Swapping residues on a nanobody against a DUF4174 protein

The target is a DUF4174 domain-containing protein from Bacteriovoracales, possibly just one domain of it: MNSVILFSFLISGMLFSGEFRVIQCDETYHNLQSKVLKKNKFLAKDLKLQLQLKKEIQGCQLIGLDGGVKASSKKIFKLETLEALINSMPMRQAELREQGQNN

The starting nanobody, numbered sequentially like the target: QVQLVESGGGLVQAGGSLRLSCAASGSIFSDNFVGWYRQAPGKQRELVAAIFDTGSTFYADSVKGRFTLSRDNAKNTVYLQMNSLKPEDTAVYYCNVDADEIYWGQGTQVTVSS

Predicted complex (target, then binder):
Amino acid sequence: MNSVILFSFLISGMLFSGEFRVIQCDETYHNLQSKVLKKNKFLAKDLKLQLQLKKEIQGCQLIGLDGGVKASSKKIFKLETLEALINSMPMRQAELREQGQNN
Amino acid sequence: QVQLVESGGGLVQAGGSLRLSCAASGSIFSDNFVGWYRQAPGKQRELVAAIFDTGSTFYADSVKGRFTLSRDNAKNTVYLQMNSLKPEDTAVYYCNVDADEIYWGQGTQVTVSS
């Protein structure tokens, strides 16, 4: 049954690369980061952001659609910083073209 | 209150290089997000390079491999080395620090001729 375990790992990796950008925060900053995202839920949803608790890190980090770490902070990310980072990414530019927006 | 002053812009031929500098009036770069943004006429301002309070860096795909951000904390200065410049890099470049307050420089013009 070892092959089933290996398949499960591959599915988890594809979830990071496929659908959402993830902000991972430690216990200290998770709730503060959540409050920042709630200030503009429409923008957070449009940027495809989800928040996760990750006790093994200090501060927060941003995981892109490809599963790679794109940014890190010793504290939280401001929403304006998240927007600027994500808008500079090719997959974000493709999303904006599909929405018919010219920015 | 901190003042940011960009310098090093100018006119350069495509394929050339420029080094932008952002000098701060106080010690603000080592503990804070530092970003280089650019804005071309009629376009929205976009982030091109950043260094985070963790020391890690980010580069927009359009400049990755050509631009390098560095920091000299002893001089209260950050640099953007721009190599293999293209006409599409023509813009006003702004230094940004996101600390307790957000600080912007006045901008420096970069013009890349074909």

All structures and changes in binding here are computed, not measured.

The first design carries T54H/F58W, and the model estimates that it sharply diminishes binding. In the starting binder's CDR2, Thr54 hydrogen-bonds to the target's Ser72 and rests against Ser73, while Phe58 lies on the target's Leu85 and Ser88. The variant cannot be placed reliably. Both replacements are bulkier, so crowding is plausible, but neither can be blamed alone.

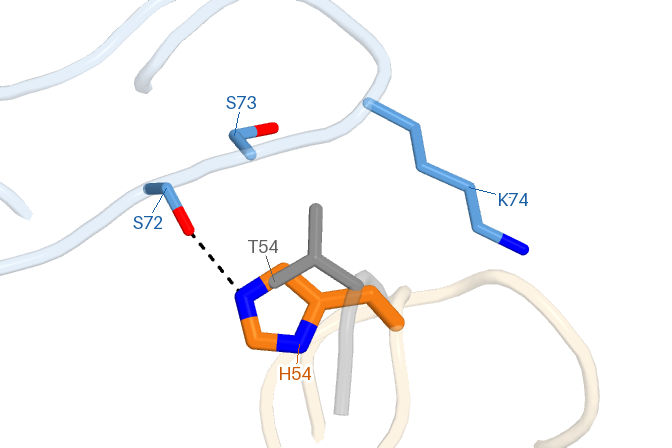
T54H beside the target's Ser72, Ser73 and Lys74, with the old side chain gray, the new one orange and target residues blue. These views use one predicted model apiece and draw its polar contacts as dashes; the text counts only contacts that most of the models share.

After S56G/F58K, the binder is predicted to lose much of its affinity relative to the starting design. Glycine removes the CDR2 hydroxyl that can bond to the target's Ser72, and lysine puts a charge where a ring covered the target's Leu85. Either could hurt, and again there is no dependable structure to inspect.

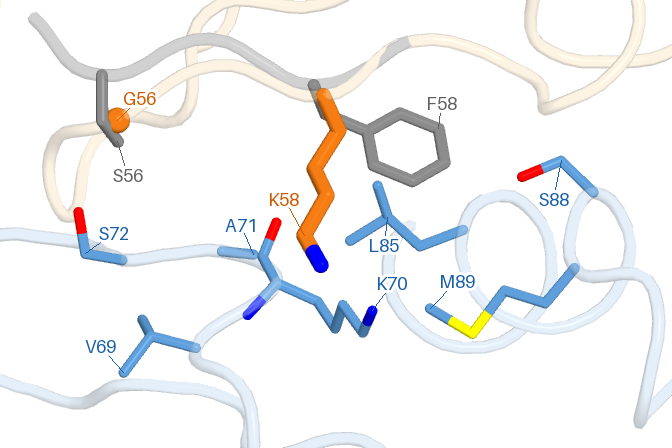
S56G/F58K laid onto the earlier design's pose, near target residues including Ser72, Leu85 and Ser88.

Predicted binding under T54N/F58H is impaired. The binder's Asn54 keeps a hydrogen bond to the target's Ser72 but leans on Lys74 instead of Ser72 and Ser73. His58 still meets the target's Leu85 and now hydrogen-bonds to Ser88, while the binder's Ser56 loses its bond to Ser72. The new polar contact apparently fails to repay the lost fit, and the starting design stays ahead.

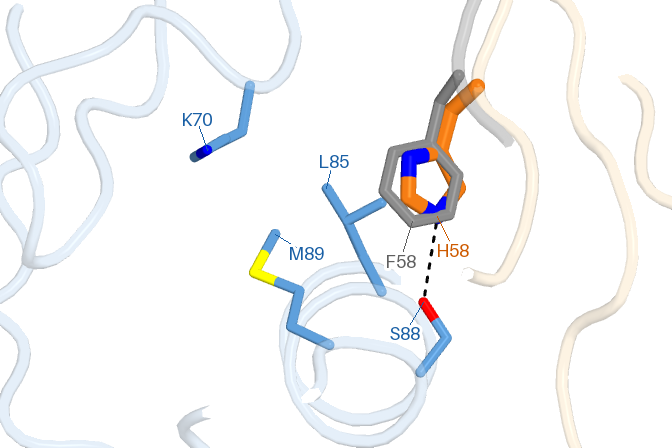
F58H with the target's Lys70, Leu85, Ser88 and Met89.

The model estimates that I102M, in CDR3, boosts binding. The binder's Ile102 only grazes the target's Lys78, and Met102 brushes Glu80 and Thr81 instead. Such light contacts explain little, though a longer, unbranched side chain may settle more easily against this surface. This becomes the best design so far.

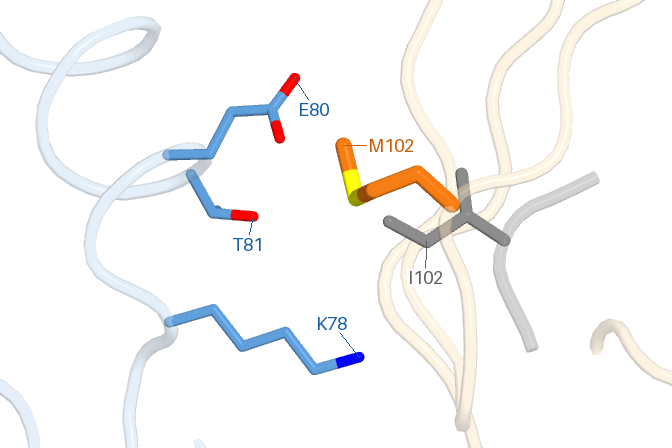
I102M with the target's Lys78, Glu80 and Thr81.

With D98G, the binder should show about the same affinity as the best design so far. Asp98 in CDR3 lies against the target's Lys78, forms a salt bridge with it and hydrogen-bonds to Thr81, and glycine gives up nearly all of that. Meanwhile, the binder's Phe52 gains contact with the target's Phe77, and Thr54 bonds to the backbone of the target's Ser72, which may compensate. The swap is not kept.

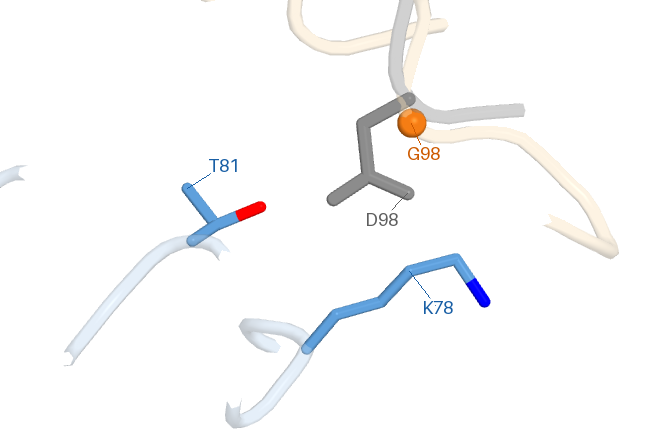
D98G with the target's Lys78 and Thr81.

Modelled binding under T57E is essentially preserved. Neither threonine nor glutamate at this CDR2 position makes a lasting contact with the target, so the added charge seems to have little to act on. The I102M design stays in place.

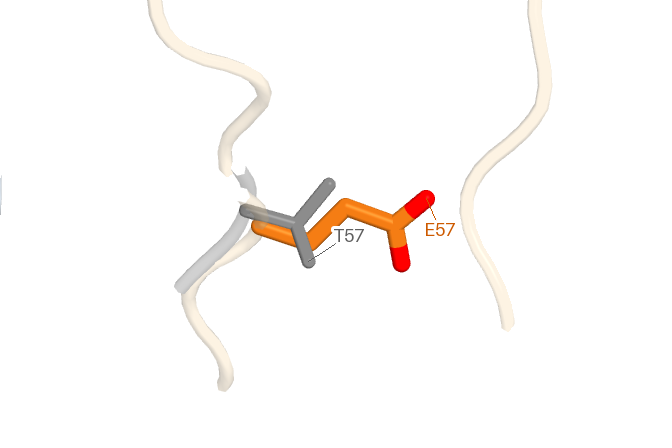
T57E, with no target residue near enough to draw.

The model estimates that F33A/E101R strengthens binding. Phe33 in CDR1 rests on the target's Thr81, a contact that alanine gives up. In CDR3, Arg101 only skims the target's Lys78, as Glu101 did. Elsewhere, the binder's Phe52 reaches the target's Phe77, and Thr54 adds a bond to the backbone of the target's Ser72. Removing the ring may let CDR2 seat better, but the two swaps cannot be separated. Both join I102M in the best design so far.

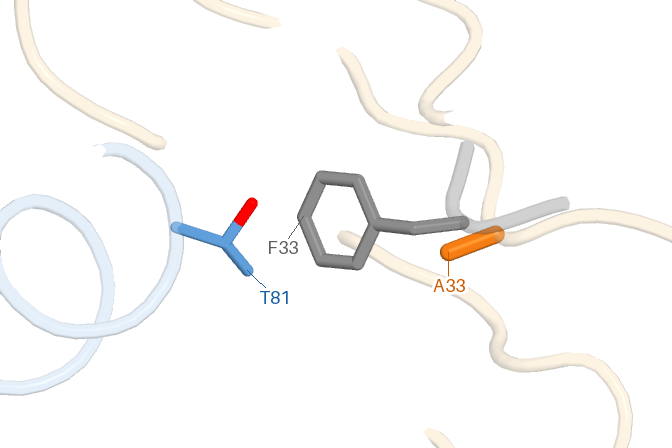
F33A with the target's Thr81.

After F58A, the binder is expected to lose affinity relative to that design. Its Phe58 now covers the target's Leu85, Ser88 and Met89, whereas alanine makes only glancing contact with Lys70 and Leu85. The binder's framework Leu47 also loses a backbone hydrogen bond to the target's Ser88. This lone swap suggests that the ring both buries a greasy patch and steadies its neighbors, so Phe58 stays.

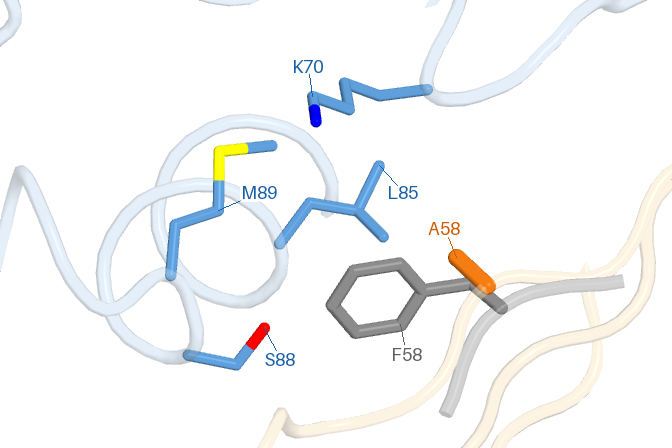
F58A with the target's Lys70, Leu85, Ser88 and Met89.

Predicted binding under F52Y/D100E is severely impaired. Tyr52 in CDR2 meets the same target residues as Phe52 (Ala71, Ser72, Phe77 and Leu85), and position 100 in CDR3 remains at the fringe of the target's Lys78. The binder's Asp98 gains contact with the target's Thr81, while Asn32 in CDR1 loses a hydrogen bond to the target's Lys75. These small shifts do not explain so large a drop. A hydroxyl in nonpolar surroundings is a suspect, but this pair cannot establish that.

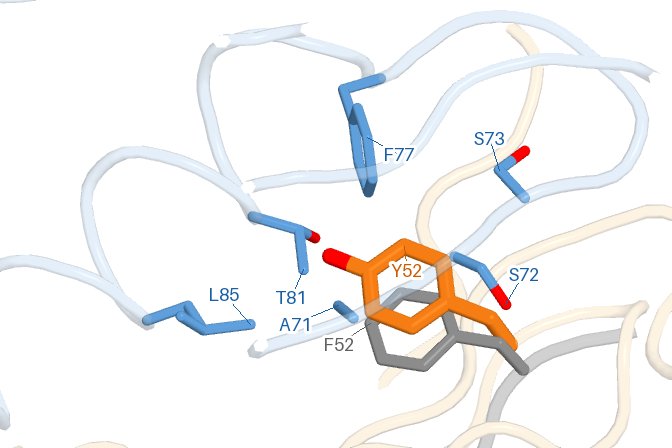
F52Y among target residues including Ala71, Ser72, Phe77 and Leu85.

The model estimates that T57E, now made alongside F33A/E101R/I102M, boosts binding. The binder's Thr57 and Glu57 each come only faintly into contact with the target's Lys70. Longer-range attraction to that lysine could help, although no salt bridge appears. The same swap was neutral earlier, so its value seems to depend on the surrounding design. It is carried into the best design so far.

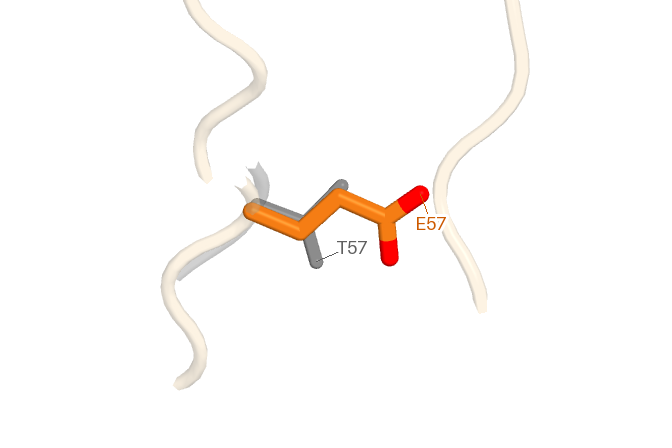
T57E, with no target residue close enough to appear.

With M102Q, the binder is predicted to have less affinity than the best design so far. By now its Met102 nestles against the target's Lys78 and Glu80, while glutamine only brushes Glu80 and Thr81. The two side chains are similar in length, so methionine's advantage probably lies in its nonpolar end, which can sit against the carbon stems of those charged residues.

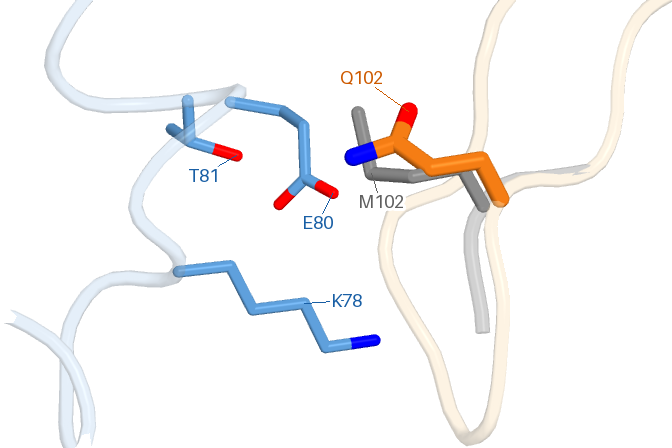
M102Q with the target's Lys78, Glu80 and Thr81.

Modelled binding under D98Y/M102H is badly weakened. The pair removes the binder's Asp98 salt bridge to the target's Lys78 and its hydrogen bond to Thr81, along with the methionine lying on Lys78 and Glu80. Two rigid rings may be hard to fit here, but the model finds no convincing arrangement, so the new contacts are unknown.

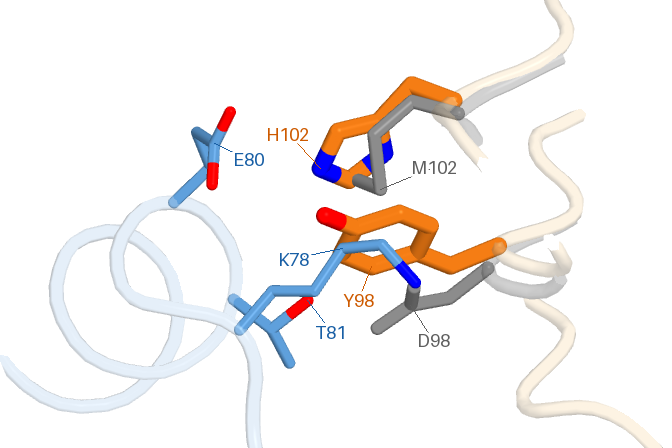
D98Y/M102H laid onto the earlier design's pose, with the target's Lys78, Glu80 and Thr81.

The model estimates that D98N greatly diminishes binding. The binder's Asn98 still touches the target's Lys78 and hydrogen-bonds to Thr81, but the salt bridge is gone, and the binder's Met102 slips off Lys78. Charge looks like the obvious explanation, yet glycine was tolerated in an earlier design. Perhaps a side chain filling this space needs the charge to pay its way, or the intervening swaps have made the bridge more important.

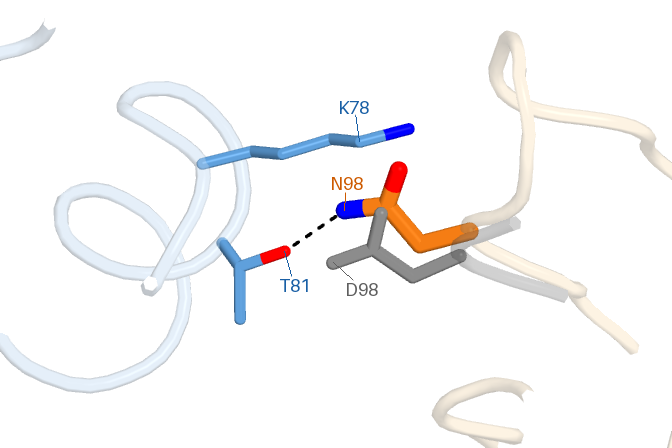
D98N with the target's Lys78 and Thr81.

After F58L/D100I, the binder is expected to lose affinity against the best design so far. Its Leu58 keeps the target's Leu85 and picks up Lys70, but leaves Ser88 and Met89. The binder's Leu47 trades its backbone bond to the target's Ser88 for a simple touch, and Ile100 is as peripheral to the target's Lys78 as Asp100 was. The pattern resembles F58A and suggests incomplete coverage of the patch, though D100I could contribute.

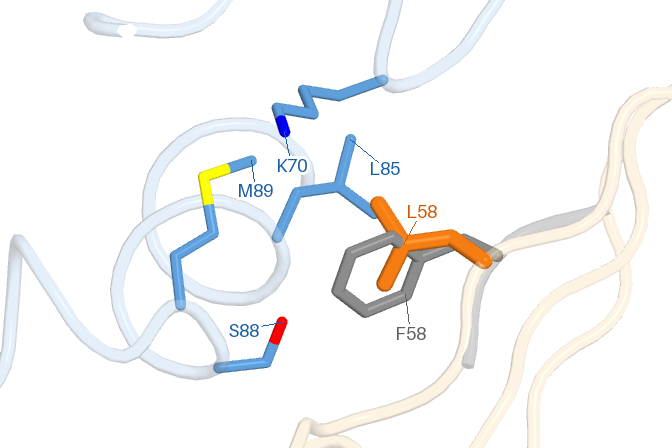
F58L with the target's Lys70, Leu85, Ser88 and Met89.

Predicted binding under T54D is strongly impaired. The binder's Thr54 fits along the target's Ser72, Ser73 and Lys74, bonding to both the side chain and backbone of Ser72. Aspartate loses the backbone bond and the Ser73 contact. New bonds form from the binder's Asp53 and Ser56 to the target's Ser73 and Ser72, respectively. However, Ser56 sits less snugly, and the binder's Asn32 and Leu47 lose their bonds to the target's Lys75 and Ser88. Threonine's compact shape and hydroxyl seem to suit this strand better than a charge does.

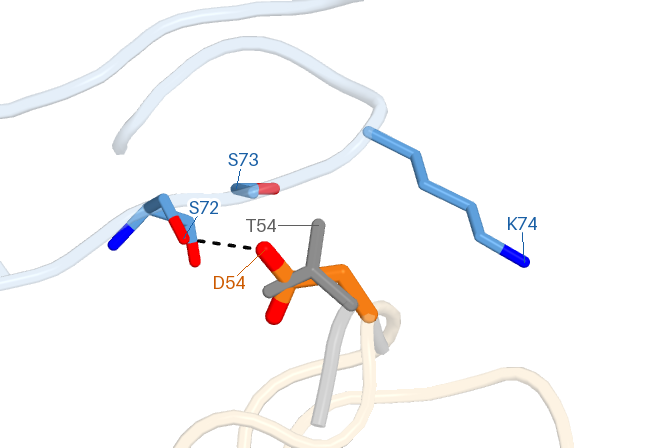
T54D with the target's Ser72, Ser73 and Lys74.

The model estimates that F52Y on its own sharply reduces binding. The binder's Phe52 sits among the target's Ala71, Phe77, Thr81 and Leu85. Tyrosine keeps Ala71 and Leu85 and touches Ser72, but loses Phe77 and Thr81, while the binder's Ser56 eases away from the target's Ser72. Both tyrosine designs fare poorly despite differing contacts, which suggests that this mostly nonpolar site accommodates a hydroxyl badly.

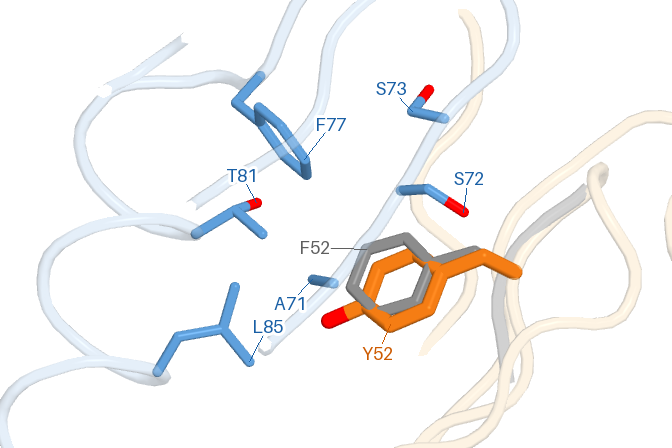
F52Y among target residues including Ala71, Phe77, Thr81 and Leu85.

With E57D, the binder is predicted to lose affinity relative to the best design so far. The shorter acid gives up the faint contact with the target's Lys70. The binder's Phe52 gains contact with the target's Ser72, but Ser56 trades its close fit and backbone bond there for a side-chain bond. The binder's Leu47 also loses its bond to the target's Ser88. Since the charge is unchanged, reach or loop shape probably matters.

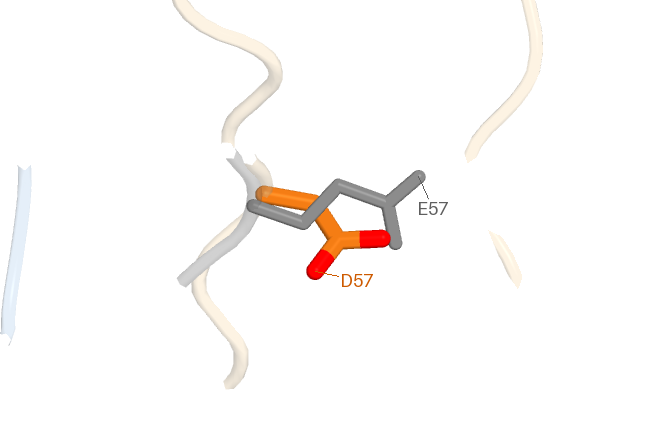
E57D, with no target residue within drawing range.

The best design overall carries F33A/T57E/E101R/I102M and is predicted to bind far better than the start, with a confidently modelled interface: QVQLVESGGGLVQAGGSLRLSCAASGSIFSDNAVGWYRQAPGKQRELVAAIFDTGSEFYADSVKGRFTLSRDNAKNTVYLQMNSLKPEDTAVYYCNVDADRMYWGQGTQVTVSS

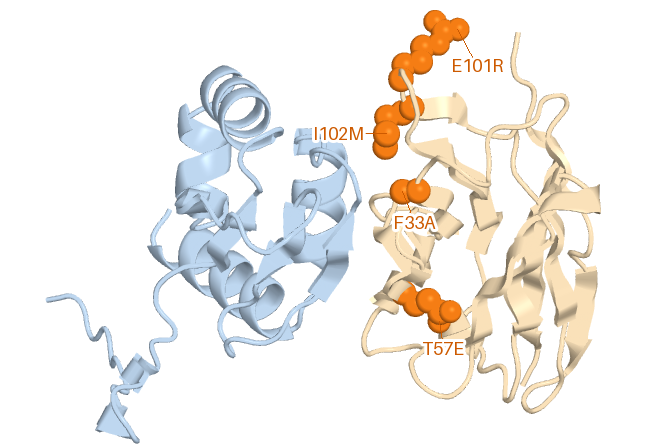
The final complex, with the target pale blue, the binder pale orange and the side chains that differ from the start as orange spheres.

The predictions favor a binder with two phenylalanines on the target's nonpolar surface: Phe52 among Ala71, Phe77, Thr81 and Leu85, and Phe58 across Leu85, Ser88 and Met89. Along the target's Ser72 to Lys74, they favor small hydrogen-bonding side chains, especially the binder's Thr54, accompanied by Asp53 and Ser56. Around the target's Lys78, they favor an acid at binder position 98 and a flexible, nonpolar methionine at 102. Glutamate at 57 helps in the later design, as do Ala33 and Arg101 as a pair, though none makes a firm contact.

The binder's Tyr37, Leu47 and Asp61 also meet the target's Ala84, Leu85 and Pro90, and its Asn32 and Ala99 hydrogen-bond to the target's Lys75 and Lys78, but these positions are untested. On the binder, the predictions argue against tyrosine at 52, aspartate at 54 or 57, asparagine at 98 and glutamine at 102, and every design that replaces Phe58 comes out weaker in the model.